Scientist: The site I'm looking at has a tryptophan in a loop, close to a glutamate and a proline. It belongs to CutA, an archaeal divalent-cation tolerance protein, and the binder is a nanobody.

The target is: MASILVVTTTLPIEWTTEQIMKLKTKLISQQLAACVQSDKINSTYLWEGEIVSEDEWRLTIKTTKNHQDSLISALVENHPYDVPQIIHRLEETSSEYFNWVKQQVGN

The starting nanobody is: QVQLQESGGGLVQPGGSLRLSCTASESLSDKSILGWYRQISGKERELVARINAVIDDADYSDSVKGRFTITRDNTKNTVYLQMNSLKRGDTAVYYCNAIGWKFGKANEIWGQGTQVTVSS

Co-folded model of the target and the binder:
Amino acid sequence: MASILVVTTTLPIEWTTEQIMKLKTKLISQQLAACVQSDKINSTYLWEGEIVSEDEWRLTIKTTKNHQDSLISALVENHPYDVPQIIHRLEETSSEYFNWVKQQVGN
Amino acid sequence: QVQLQESGGGLVQPGGSLRLSCTASESLSDKSILGWYRQISGKERELVARINAVIDDADYSDSVKGRFTITRDNTKNTVYLQMNSLKRGDTAVYYCNAIGWKFGKANEIWGQGTQVTVSS
Repeated sequence: MASILVVTTTLPIEWTTEQIMKLKTKLISQQLAACVQSDKINSTYLWEGEIVSEDEWRLTIKTTKNHQDSLISALVENHPYDVPQIIHRLEETSSEYFNWVKQQVGN
Repeated sequence: QVQLQESGGGLVQPGGSLRLSCTASESLSDKSILGWYRQISGKERELVARINAVIDDADYSDSVKGRFTITRDNTKNTVYLQMNSLKRGDTAVYYCNAIGWKFGKANEIWGQGTQVTVSS
């Protein structure tokens, strides 16, 4: 078993599918990520005393630990929120998948 | 509260040009989406153009592509809509819009609107 870095963030639903695709493509072309998955989610939270429920885009990004800081910097730079949710974790996977991820990001 | 003020509307002949301006009362984050919407009499407000500088993207409705251009000048807190090759169907009230996010919560601001009339 080997470990990859998985990073998640959310983006406003007001971004179009094309704008989401543009960000995903940027992360891949800059070799910051091997794979970027997106899906629509519903987020519920307390805001200024009221329960708010709204849709968002979620990105799930596969990369290596060596690219953690550069990937997070790129996400902050390309993120419309003042304090974006950017969460990362190490996940175990097969050696074959780890090697593929490593090849995509150049280490 | 940030306020948006449109200007530059007026009467113009078909085929003519106008440049709309929208000035914010305070500096707007370059992370905000800025845009122009219009309301043609008897219809719902519709997107005309919007600019998302975060991802270097401008989005236009099909009816204005190739004729209208949105730009922003952060030093003047202003977004512009250059309208070329105007048609009678472009007659509408044009509204400036800004949307930003604080911890993911959307904050949307509208201007009061400026009338554009395309008539011979």

Colleague: That's the target's Trp15, numbering sequentially along each chain rather than by an antibody scheme. Every structure and outcome here comes from computation, and none is measured.

At the start, the binder's CDR2 lies against Trp15 and the helix residues Gln19 and Lys22. CDR1 meets the target's His79 and Pro80, while CDR3 stretches from Glu14 across Tyr81 to Trp47. Each variant is compared with the baseline, the best design so far.

Scientist: What's the likely effect of glycine in place of the binder's Arg50?

Colleague: Likely a loss in binding. Arg50, in CDR2, hydrogen-bonds to the backbone of the target's Glu14. Glycine has no side chain to supply that bond, which may be why the variant has no reliable predicted pose.

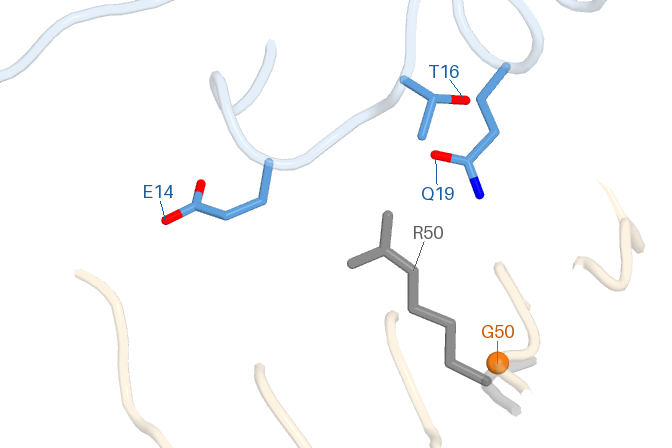
Glycine in place of Arg50 near the target's Glu14, Thr16 and Gln19, with the old side chain gray, the new residue orange and the target blue. Here and below, any dashes link polar atoms that lie close in one sampled model; the text counts only contacts that most of the models share.

Scientist: Is phenylalanine in place of Ile33, with tyrosine in place of Asn52, a gain or a loss?

Colleague: A predicted loss. Ile33 in CDR1 grazes the target's Trp15, and Asn52 in CDR2 rests against it. With both replaced, the binder can't be placed with confidence. Two rings may crowd the tryptophan, though I can't blame either alone.

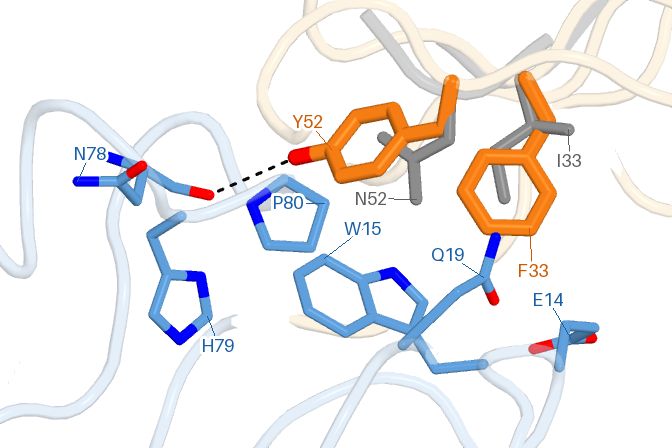
Phenylalanine at 33 and tyrosine at 52, near the target's Glu14, Trp15 and Gln19.

Scientist: True or false: serine in place of the binder's Asp56 would boost affinity.

Colleague: False; predicted affinity stays about level. Asp56, in CDR2, bonds to the target's Lys22 through its backbone, whereas serine only brushes that lysine. Neither the bond nor the acidic side chain seems to matter much, and the baseline stands.

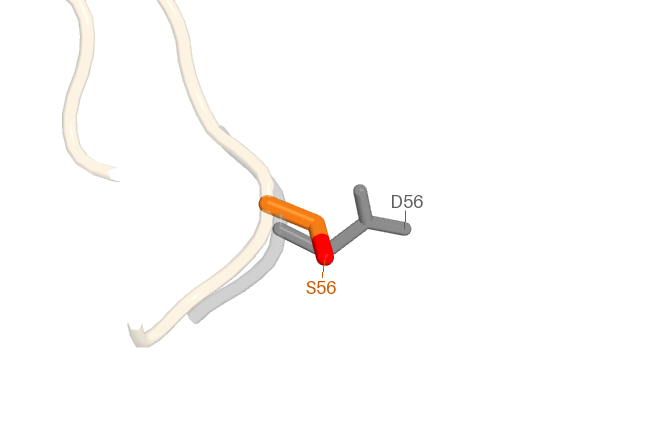
Serine in place of Asp56, with no target residue close enough to be drawn.

Scientist: Is threonine in place of Val54, with leucine in place of Trp101, an upgrade?

Colleague: No, it's a large predicted downgrade, with no dependable pose. Val54 in CDR2 sits against the target's Trp15 and Asn78, and Trp101 in CDR3 spans Pro12, Glu14, Pro80 and Tyr81. Threonine adds polarity and leucine covers less surface, so either could be costly.

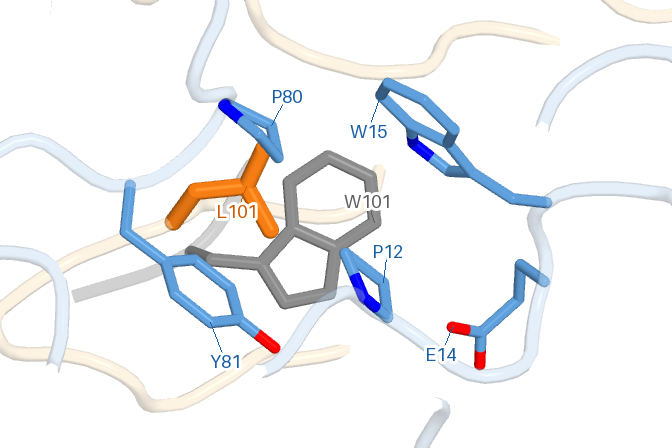
Leucine in place of Trp101, among the target's Pro12, Glu14, Trp15, Pro80 and Tyr81.

Scientist: What is the expected effect of isoleucine in place of Val54?

Colleague: It's expected to enhance binding. Isoleucine keeps valine's contacts with the target's Trp15 and Asn78 and also reaches Pro80. The extra carbon presumably fills spare room, enough to outweigh the binder's Lys31 losing its hold on His79 and Pro80. This becomes the baseline.

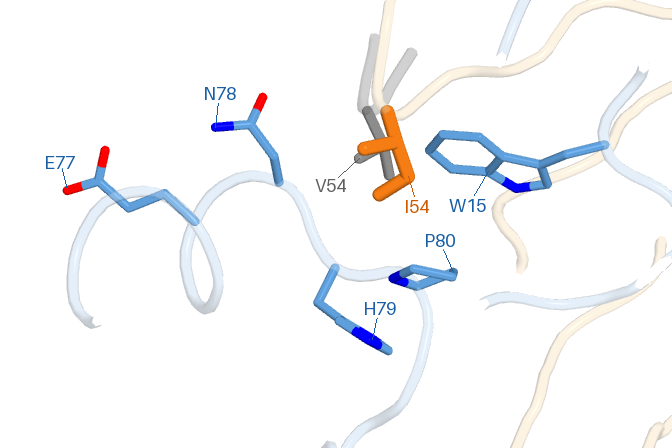
Isoleucine in place of Val54, beside the target's Trp15, Asn78 and Pro80.

Scientist: Should serine in place of Gly104 bind worse than that baseline?

Colleague: No, it's predicted to bind better, so it carries forward. The CDR3 glycine hardly meets the target's Tyr45, Glu54 and Tyr81. Serine hydrogen-bonds to Tyr45 and nestles against Tyr81, suggesting that a small hydroxyl suits the gap. Elsewhere, the binder's Lys31 bonds to the backbone of Val76 and His79, while its Lys102 loses packing against Asp82.

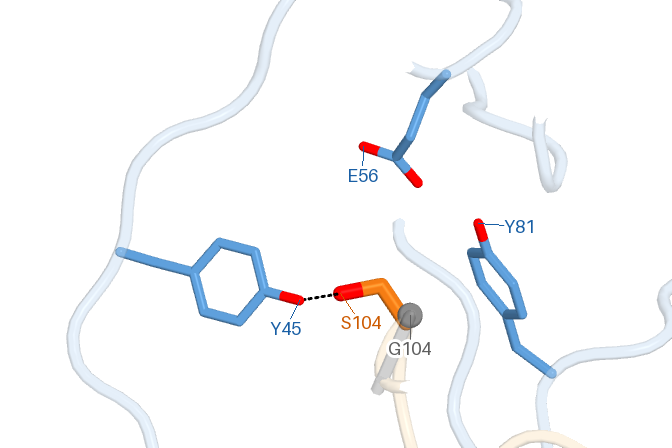
Serine in place of Gly104, near the target's Tyr45, Glu56 and Tyr81.

Scientist: What's the likely effect of tyrosine in place of Asn52, with aspartate in place of Lys105?

Colleague: Likely a large loss, and no convincing pose emerges. In this baseline Asn52 touches the target's Trp15 and hydrogen-bonds to Gln19, while Lys105 in CDR3 lies along the target's Trp47 and Val52. Tyrosine may be too bulky, and aspartate is short and charged for a nonpolar surface. Their effects can't be separated.

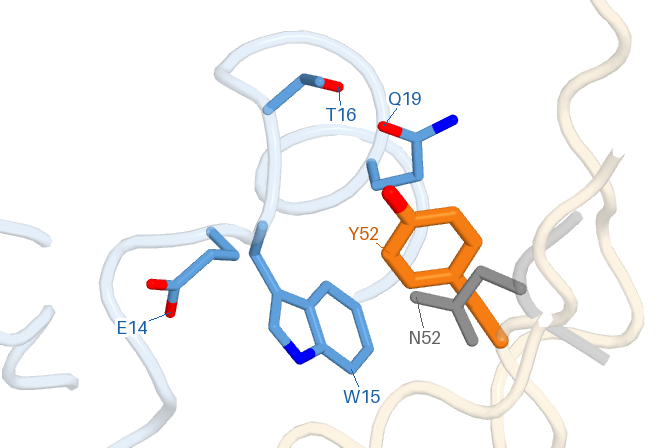
Tyrosine in place of Asn52, near the target's Glu14, Trp15, Thr16 and Gln19.

Scientist: Gain or loss for proline in place of Ile99, with phenylalanine in place of Trp101?

Colleague: Seemingly a heavy loss, with the modelled placement uncertain. Ile99 only skims the target's Glu14, but proline could distort CDR3. Phenylalanine stays aromatic, yet may be too small to span Pro12, Glu14, Pro80 and Tyr81. Neither Trp101 replacement comes alone, so its importance is an inference.

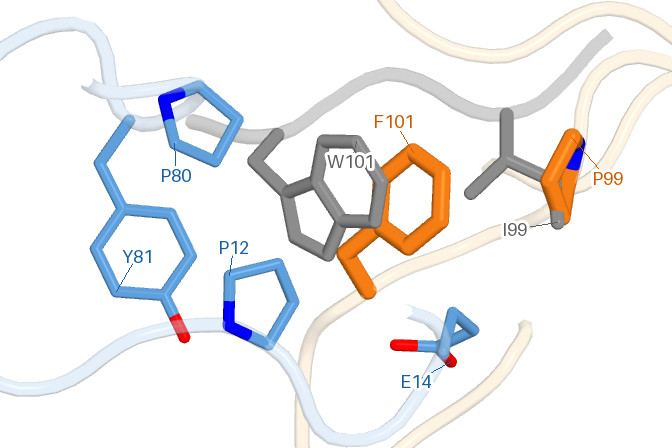
Proline at 99 and phenylalanine at 101, laid onto the earlier design's pose near the target's Pro12, Glu14, Pro80 and Tyr81.

Scientist: True or false: serine in place of Asn52, with proline in place of Ala106, would raise affinity.

Colleague: False; predicted affinity falls sharply. Serine gives up asparagine's contact with the target's Trp15 and its bond to Gln19. The binder's Asp57 also loses Gln19, and Ile55 loses Leu23, despite new contacts from Lys31 and Ile99. Proline in CDR3, like the alanine, stays at the fringe of Glu14. A loosened CDR2 is a plausible cause, but proline may contribute.

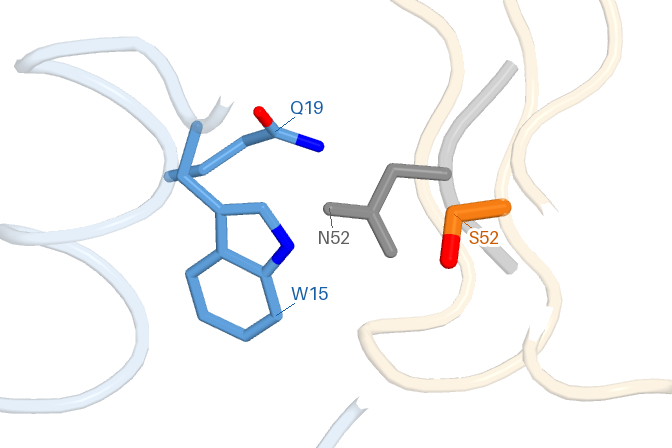
Serine in place of Asn52, beside the target's Trp15 and Gln19.

Scientist: Is threonine in place of Ser104 an upgrade?

Colleague: No, it's a predicted downgrade. Threonine keeps the bond to the target's Tyr45 and the contact with Tyr81, so local contacts don't explain it. Farther away, the binder's Asn52 loses Gln19 and Ile55 loses Leu23. Perhaps the added methyl shifts the whole binder.

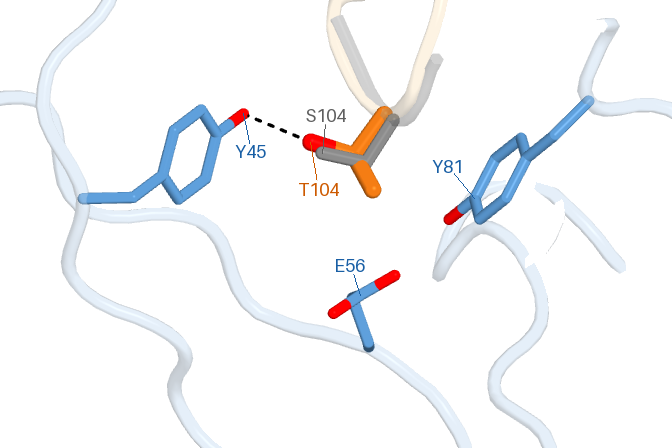
Threonine in place of Ser104, near the target's Tyr45, Glu56 and Tyr81.

Scientist: What do you expect from phenylalanine in place of Ile54, together with threonine in place of Ser104?

Colleague: It's expected to diminish binding greatly, and the pose becomes unreliable. Threonine is already unfavorable alone, but the larger drop suggests that phenylalanine adds trouble. Its rigid ring may overfill the space isoleucine occupies among the target's Trp15, Asn78 and Pro80.

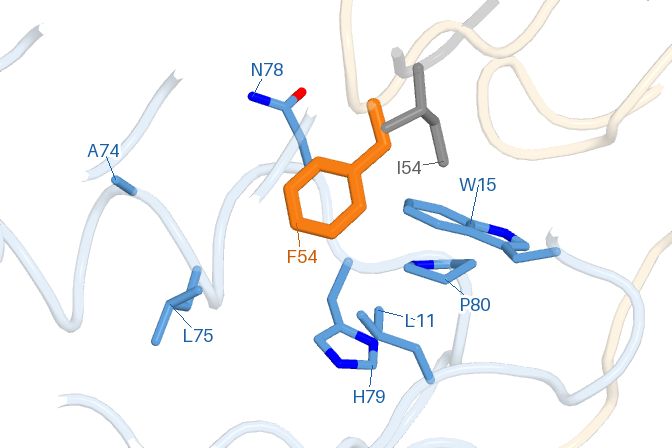
Phenylalanine in place of Ile54, near the target's Trp15, Asn78, His79 and Pro80.

Scientist: Should serine in place of Asp57 bind worse than the baseline?

Colleague: No, it's predicted to be about the same, and the baseline stays. Serine in this CDR2 position keeps the hydrogen bond to the target's Gln19 but loses the salt bridge to Lys22. New bonds from the binder's Asp59 to Gln19, and from Asp56's backbone to Lys22, may compensate.

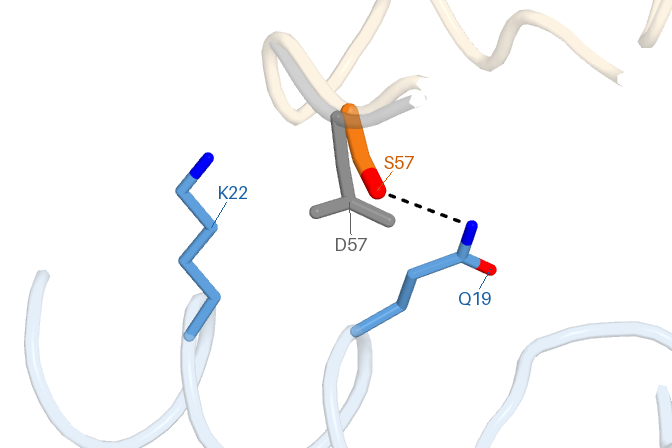
Serine in place of Asp57, beside the target's Gln19 and Lys22.

Scientist: What's the likely effect of asparagine in place of Ser32, with valine in place of Lys105?

Colleague: Likely a gain, and both substitutions enter the baseline. Position 32 in CDR1 makes no lasting target contact either way. Valine keeps the target's Trp47 and trades Val52 for Tyr45, while the binder's Lys31 loses some contacts. A compact nonpolar group against two aromatic rings is the more evident explanation, but asparagine could help indirectly.

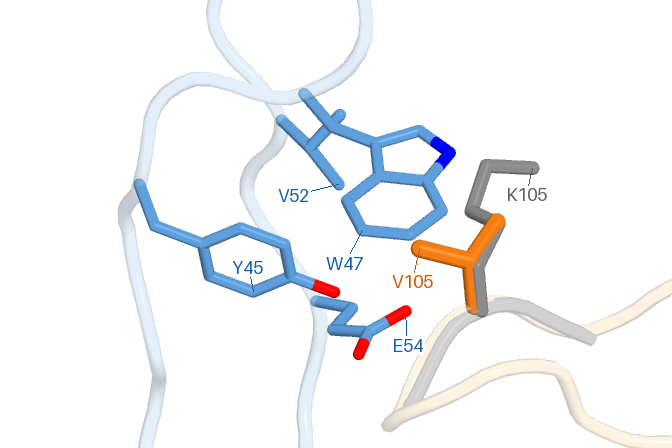
Valine in place of Lys105, near the target's Tyr45, Trp47, Val52 and Glu54.

Scientist: Is arginine in place of Lys31, with leucine in place of Ile33, a gain or a loss?

Colleague: A predicted gain, so both are kept. Lysine bonds to the backbone of the target's His79. Arginine, with more hydrogen-bond donors, engages the backbone of Val76, His79 and Tyr81 while still touching Pro80. Leucine settles against Glu14 and Trp15, which isoleucine only grazes, and the binder's Asp59 picks up Thr16. Either substitution, or both, could be responsible.

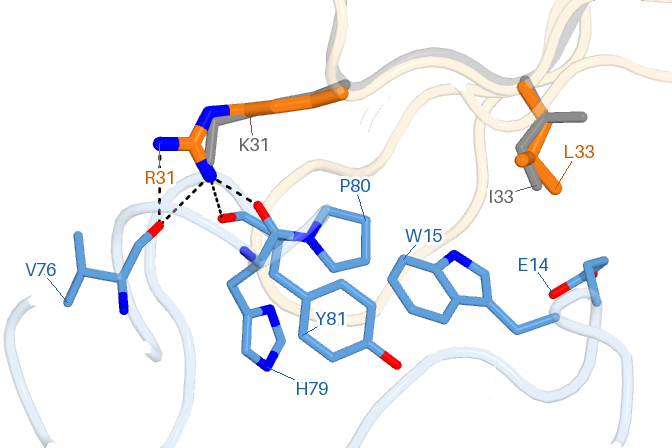
Arginine at 31 and leucine at 33, with the target's Glu14, Trp15, Val76, His79, Pro80 and Tyr81.

Scientist: True or false: leucine in place of Val105 would boost affinity.

Colleague: False; predicted affinity goes down. Leucine touches the target's Trp47 and Val52, as lysine did, and loses Tyr45. Being nonpolar apparently isn't enough. Valine's short, branched shape seems to fit the aromatic pair better.

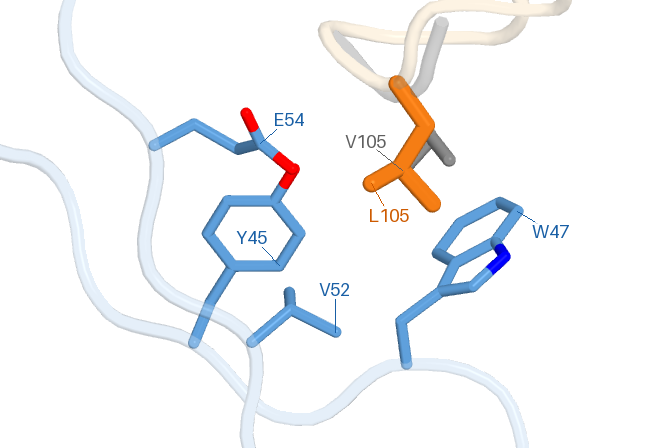
Leucine in place of Val105, near the target's Tyr45, Trp47, Val52 and Glu54.

Scientist: Is glutamine in place of Leu33 an upgrade?

Colleague: No, it's a predicted downgrade. Glutamine loses the target's Glu14 and scarcely reaches Trp15. The binder's Arg31 also loses His79 and Pro80, although Asn32 picks up Pro80. A polar amide seems a poor substitute for leucine's snug packing.

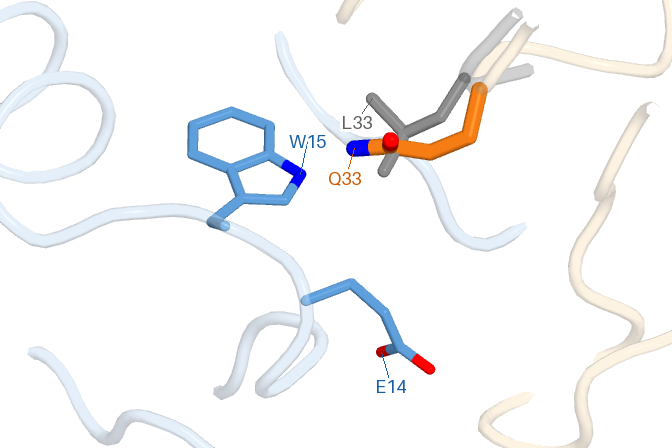
Glutamine in place of Leu33, beside the target's Glu14 and Trp15.

Scientist: Which design comes out best overall?

Colleague: The one carrying Arg31, Asn32, Leu33, Ile54, Ser104 and Val105. It's predicted to bind far better than the start, with a confidently modelled interface.

Its sequence is: QVQLQESGGGLVQPGGSLRLSCTASESLSDRNLLGWYRQISGKERELVARINAIIDDADYSDSVKGRFTITRDNTKNTVYLQMNSLKRGDTAVYYCNAIGWKFSVANEIWGQGTQVTVSS

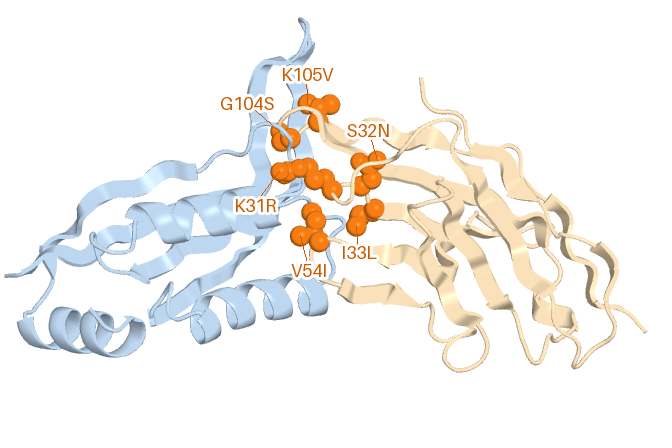
The final complex, with the target pale blue, the binder pale orange and the side chains that differ from the start as orange spheres.

Scientist: So what does this target want from a binder?

Colleague: The predictions favor medium-sized nonpolar side chains around the target's Trp15, namely the binder's Leu33 and Ile54, with Asn52 bridging to Gln19. They favor long hydrogen-bond donors for the target's backbone: Arg50 at Glu14, and Arg31 at Val76, His79 and Tyr81. In CDR3, they favor keeping the broad ring of Trp101, with a small hydroxyl at 104 and compact valine at 105 against the target's Tyr45. The binder's Lys102 and Phe103 also hold Trp47 and Asp82, but are untested, while positions 56 and 57 each tolerate serine.

They disfavor removing Arg50's side chain, putting glutamine at 33, or enlarging Ser104 or Val105. On the less certain evidence of paired substitutions, they also disfavor shrinking Trp101 or Asn52, adding prolines to CDR3, and crowding Trp15 with aromatic rings.